Scientist: The target is a DUF3906 family protein from Cohnella: MFLYKLEVALEDKTVFMIVMGDSDEEVMNEAESHLSKYFVVPPKVREIVLVEKKRANKGAAYVLDRD

The starting design is an antibody Fv: VH: EVQLVQSGRGLVRPGGSLRLSCAASGFSFNKYLMSWVRQGPGMGLEWVSTIDRNGDEIYYVDSVKGRFTISRDNSKDTLFLHMTSLRAEDTAVYYCAKPGPMTIGKEKRDSWGQGTLVTVSS VL: DIVMTQSPSTLSASVGDRVTITCRASQSISSWLAWYQQKPGKAPKLLMYKASNLQTGVPSRFSGSGSGTEFTLTISSLQTDDFATYYCQKESFTIWTFGPGTKVEIK

How does it sit?

Colleague: Structures and outcomes alike come from comparing computed models, not from measurement. Numbering is sequential along each chain; I label binder residues heavy or light, and all others are the target's.

Light Trp32, Lys90, Ser92 and Thr94 meet a target helix carrying Asp24, Glu25, Met28 and Asn29, as does heavy Met102. Light Phe93 lies against Tyr4, Leu6, Asp24, Met28 and Leu50. Heavy Tyr32, Leu33, Arg53 and Glu107 line a target strand from Arg46 to Val51.

Scientist: Does light F93N make a better binder than the start?

Colleague: Yes, it is predicted to be far better. This CDR-L3 position gives up most of the ring's packing, keeps its backbone hydrogen bond to Asp24 and adds a bond to the Leu50 backbone. The pose shifts: heavy Tyr32 and Leu33 lose contacts, while heavy Glu57 reaches Lys54 and Arg55. A small amide probably suits the strand's exposed backbone. This becomes the running best.

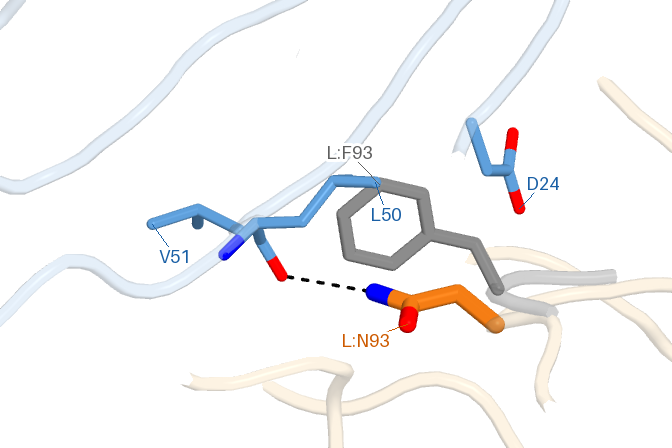
Light F93N near target Asp24, Leu50 and Val51, with the old binder laid onto the new pose, the old side chain gray, the new orange and target residues blue. The close-ups each come from a single predicted structure, whose polar contacts are dashed; the text counts only contacts that most of the models share.

Scientist: Is heavy E57D an upgrade or a downgrade?

Colleague: A predicted downgrade. In CDR-H2, aspartate keeps the salt bridge and hydrogen bond with Arg55 but no longer rests against Lys54. Although heavy Arg53 gains packing with Glu52, glutamate's extra carbon seems to matter more.

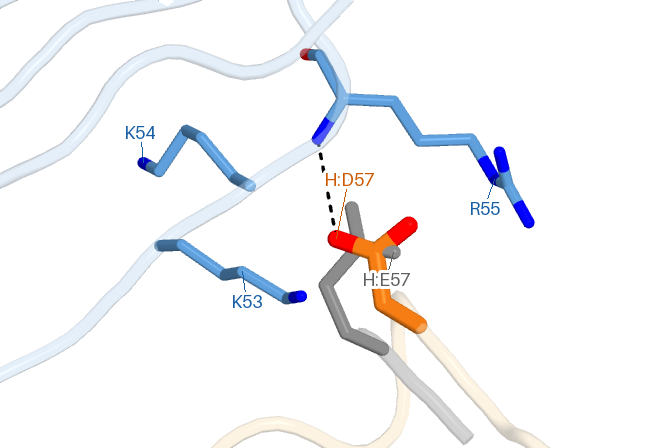
Heavy E57D beside target Lys53, Lys54 and Arg55.

Scientist: Would light W32L be a gain or a loss?

Colleague: A large loss, as modelled. The CDR-L1 tryptophan covers Glu25 and Met28 and hydrogen-bonds to Asn29. Leucine has neither the broad ring nor the donor, a plausible cause, though its pose is too uncertain to describe contacts.

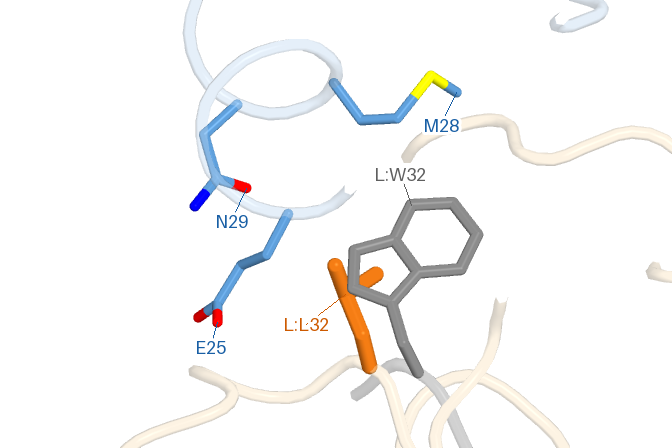
Light W32L beside target Glu25, Met28 and Asn29.

Scientist: Does heavy M102H/T103S bind better than the running best?

Colleague: No, it is expected to be far poorer. In CDR-H3, histidine retains methionine's contacts with Met28 and Leu50 but loses Asp24 and Glu25. Serine touches Val49 in place of threonine's hydrogen bond to the Ile48 backbone, and light Asn93 loses its bond to Asp24. Either mutation could be responsible.

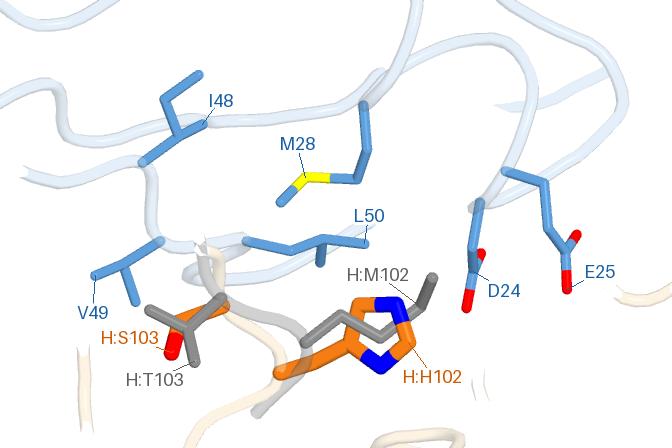
Heavy M102H/T103S with target Asp24, Glu25, Met28 and Ile48 to Leu50.

Scientist: Is heavy T103I/G105L an upgrade or a downgrade?

Colleague: A steep computed downgrade. Isoleucine lies against Glu47 and Val49 but lacks the hydroxyl to bond with the Ile48 backbone. Leucine presses on Val45 and Arg46, where glycine only grazes Arg46 and Glu47. The added packing may not repay a lost bond or a stiffer loop.

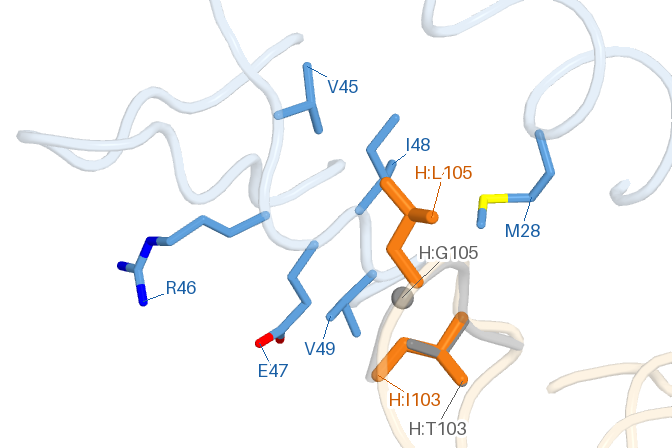
Heavy T103I/G105L with target Met28 and Val45 to Val49.

Scientist: Would heavy R53K/P101L be a gain or a loss?

Colleague: A predicted gain. Lysine preserves arginine's salt bridge with Glu52 and also packs against it. Leucine spans Val49 and Val51, where proline reaches only Val49, though light Asn93 loses its packing with Leu50. Covering both valines plausibly helps, but neither mutation is isolated. Both join light F93N in the running best.

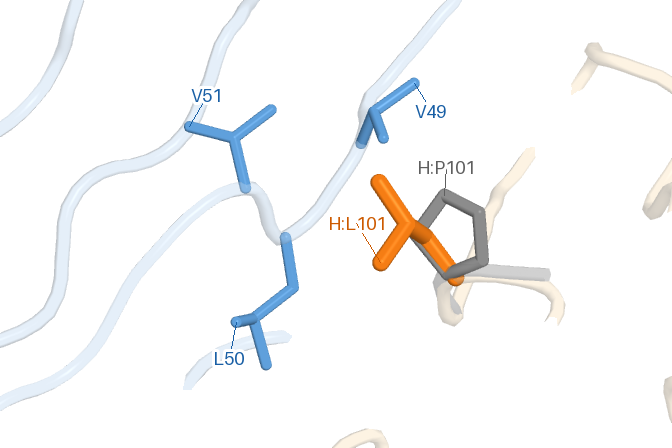
Heavy P101L beside target Val49, Leu50 and Val51.

Scientist: Is heavy N54D/light N93F a better binder?

Colleague: No, it is modelled as much poorer. Heavy position 54 has no lasting contact either way. Phenylalanine nestles among Leu6, Met28, Ile48 and Leu50 but forfeits the bond to the Leu50 backbone. The pose moves, costing heavy Glu57 and Leu101 some contacts.

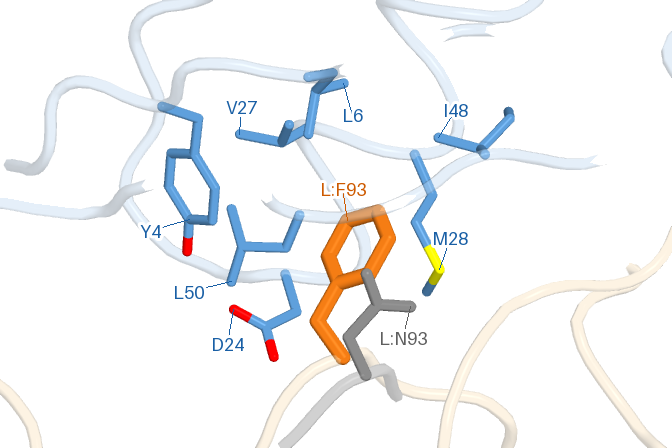
Light N93F near target Leu6, Asp24, Met28, Ile48 and Leu50, with the old binder laid onto the new pose.

Scientist: Is heavy L101I an upgrade or a downgrade?

Colleague: A downgrade, by prediction. Leucine covers Val49 and Val51, whereas isoleucine only brushes Val49 and Leu50. Heavy Thr103 also loses its Ile48 bond, and heavy Lys53 its Glu52 packing. Branching next to the backbone apparently fits less well.

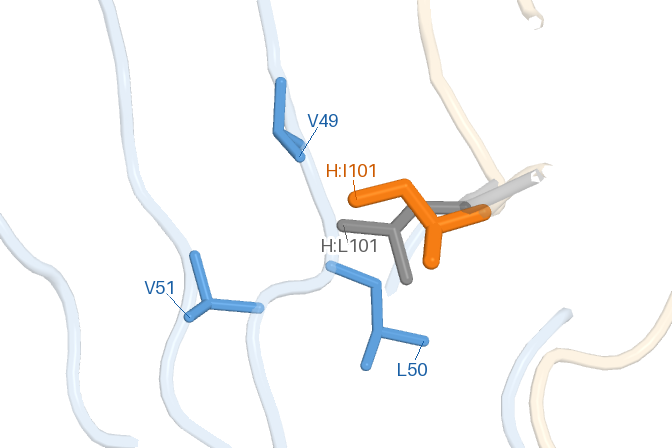
Heavy L101I beside target Val49, Leu50 and Val51.

Scientist: Would heavy G105K be a gain or a loss?

Colleague: An expected loss. Unlike glycine, lysine leans on Arg46 and bonds to the Val45 backbone, but heavy Thr103 trades its Ile48 bond for contact with Val49. A side chain here may disturb the loop's fit along the strand.

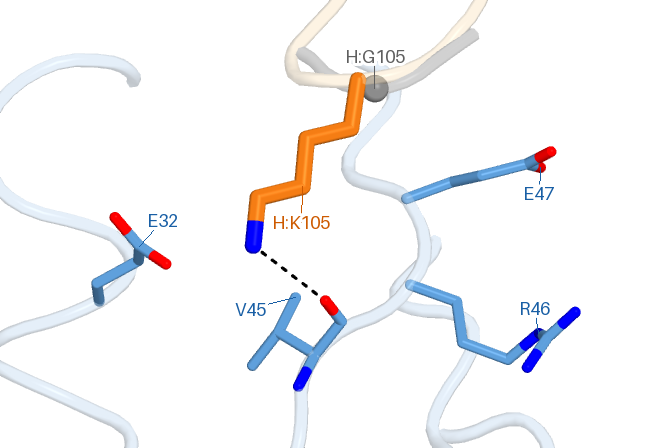
Heavy G105K with target Glu32, Val45, Arg46 and Glu47.

Scientist: Does light Q55K make a better binder?

Colleague: No, the two are predicted to be on par. Neither residue at this CDR-L2 position steadily touches the target, so glutamine stays.

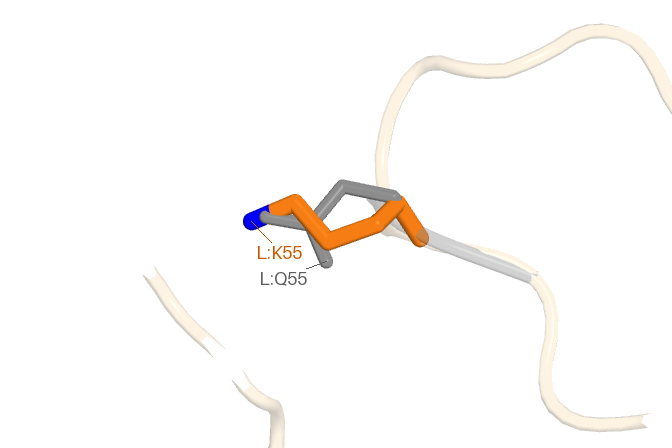
Light Q55K, with no target residue close enough to draw.

Scientist: Is heavy S28T/light N93F an upgrade or a downgrade?

Colleague: A large modelled downgrade. Heavy position 28, in CDR-H1, makes no stable contact before or after. Phenylalanine again swaps the Leu50 hydrogen bond for wider packing. The pose shifts, heavy Lys53 loses its salt bridge, and heavy Glu57 loses Lys54 and the Arg55 backbone. The recurring pattern points toward phenylalanine.

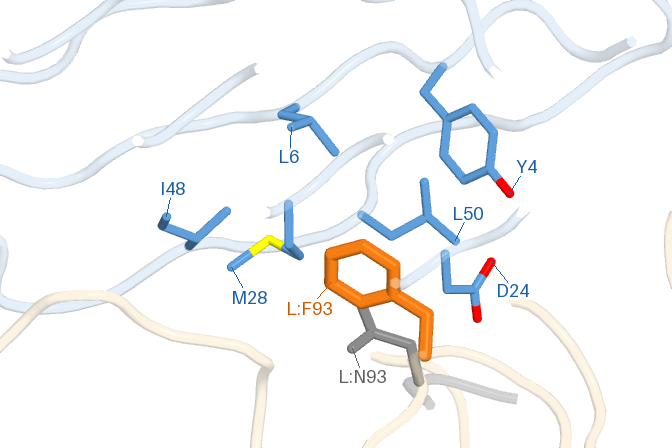
Light N93F near target Tyr4, Leu6, Asp24, Met28, Ile48 and Leu50, with the old binder laid onto the new pose.

Scientist: Would heavy R109E be a gain or a loss?

Colleague: Neither, as computed. The charge reverses at a position with no steady hold on the target. Heavy Thr103 exchanges its Ile48 bond for Val49 packing here too, so losing that bond is probably not enough to explain the earlier setbacks.

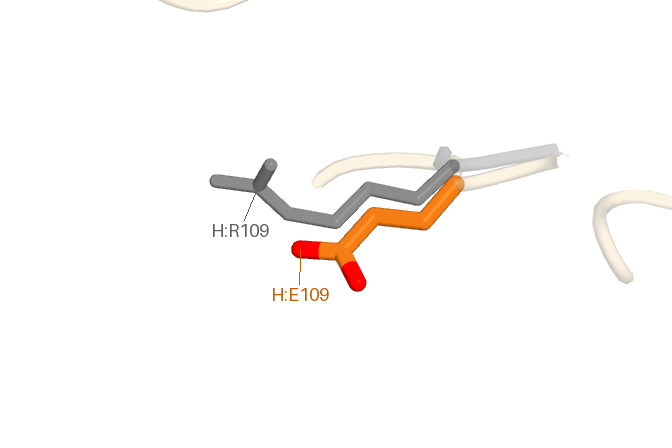
Heavy R109E, with no target residue near enough to show.

Scientist: Does heavy N54D alone make a better binder?

Colleague: No, it is expected to be about level, with neither residue engaging the target. That suggests light N93F causes the large drop when the two are paired.

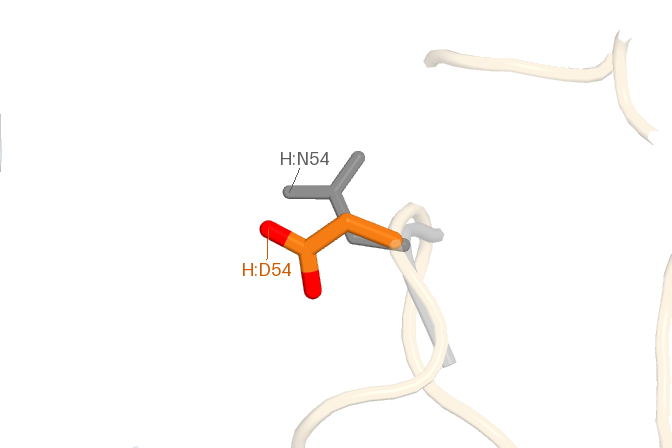
Heavy N54D, with no target residue in drawing range.

Scientist: Is heavy M102I an upgrade or a downgrade?

Colleague: A large predicted downgrade. Isoleucine keeps the backbone bond with Leu50 and touches Asp24 and Met28, but loses packing with Glu25 and Leu50. Heavy Lys53 and Thr103 also lose contacts. Methionine's long, flexible chain seems to bridge helix and strand as neither isoleucine nor histidine does.

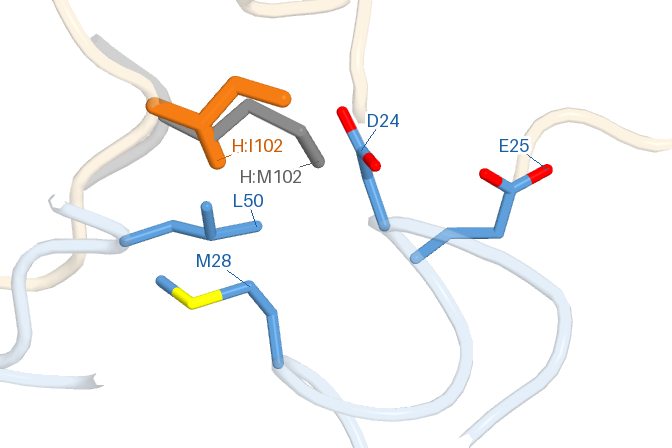
Heavy M102I among target Asp24, Glu25, Met28 and Leu50.

Scientist: Would light S92T be a gain or a loss?

Colleague: Neither one, in the models. Threonine rests against Asp24 instead of hydrogen-bonding to it, and heavy Lys53 and Leu101 shed some packing. Serine stays, though its bond looks dispensable.

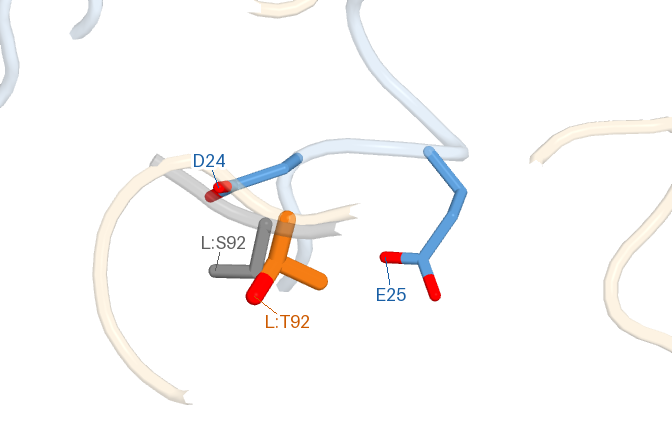
Light S92T beside target Asp24 and Glu25.

Scientist: Does heavy S28T/light S92D bind better than the running best?

Colleague: No, they are predicted to be on par. The threonine again makes no regular contact. Aspartate replaces serine's bond to Asp24 with a like charge nearby, but forms a salt bridge with target Lys53. Heavy Ile58 and Tyr59 reach Arg55 and light Ser30 meets Glu25, while heavy Met102 loses its Leu50 packing. These effects may cancel.

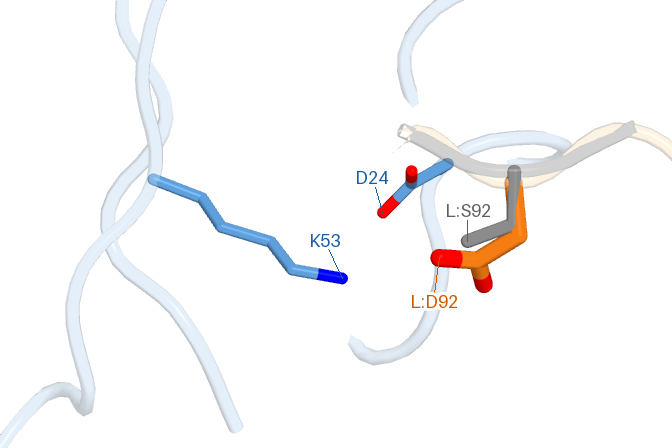
Light S92D with target Asp24 and Lys53.

Scientist: Is heavy I104Y an upgrade or a downgrade?

Colleague: A computed downgrade. Tyrosine keeps isoleucine's packing with Met28 and Ile48 and its backbone bond to Ile48, and adds a bond to the Met28 backbone. Heavy Lys106 loses touch with Glu47, but the contacts do not clearly explain the result.

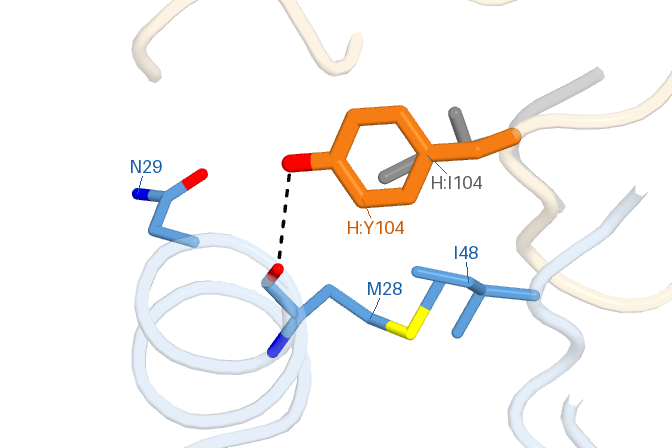
Heavy I104Y beside target Met28, Asn29 and Ile48.

Scientist: Would heavy G105D be a gain or a loss?

Colleague: A large predicted loss. Aspartate only skims Val45, Arg46 and Glu47, much as glycine does, so contacts explain little. Since the leucine and lysine designs also fall behind, the loop may need glycine's flexibility; repulsion from Glu47 could add to the cost.

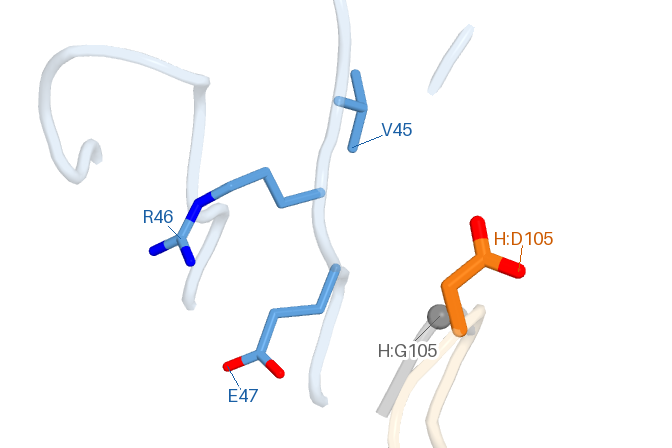
Heavy G105D beside target Val45, Arg46 and Glu47.

Scientist: Which design is best overall?

Colleague: The one carrying light F93N and heavy R53K/P101L, which has a confidently modelled interface and is predicted to bind far better than the start: VH: EVQLVQSGRGLVRPGGSLRLSCAASGFSFNKYLMSWVRQGPGMGLEWVSTIDKNGDEIYYVDSVKGRFTISRDNSKDTLFLHMTSLRAEDTAVYYCAKPGLMTIGKEKRDSWGQGTLVTVSS VL: DIVMTQSPSTLSASVGDRVTITCRASQSISSWLAWYQQKPGKAPKLLMYKASNLQTGVPSRFSGSGSGTEFTLTISSLQTDDFATYYCQKESNTIWTFGPGTKVEIK

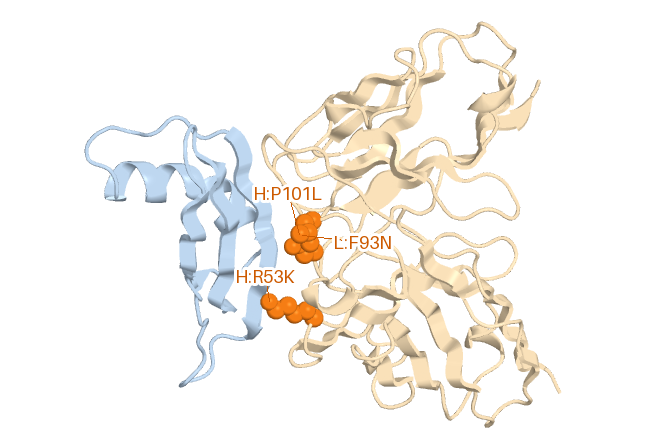
The final complex, with the target pale blue, the binder pale orange and side chains that differ from the start as orange spheres.

Scientist: So what does this target want from a binder?

Colleague: The predictions favor hydrogen bonds to the strand backbone, together with packing against the neighboring helix. Heavy Met102 and Ile104 do both, pairing with Leu50 and Ile48 while covering Met28. Light 93 is best as a small, polar asparagine, and light 32 as a broad tryptophan. Along the strand, the favored residues are heavy Leu101 over the valines, together with heavy Lys53 at Glu52, and the long acid of heavy Glu57 at Lys54 and Arg55. Heavy 105 does best as glycine.

They disfavor phenylalanine at light 93 despite its wider packing, isoleucine at heavy 101 or 102, tyrosine at heavy 104, and the smaller replacements at light 32 and heavy 57. Light 55 and 92 and heavy 54 and 109 tolerate the mutations tried, without predicted benefit.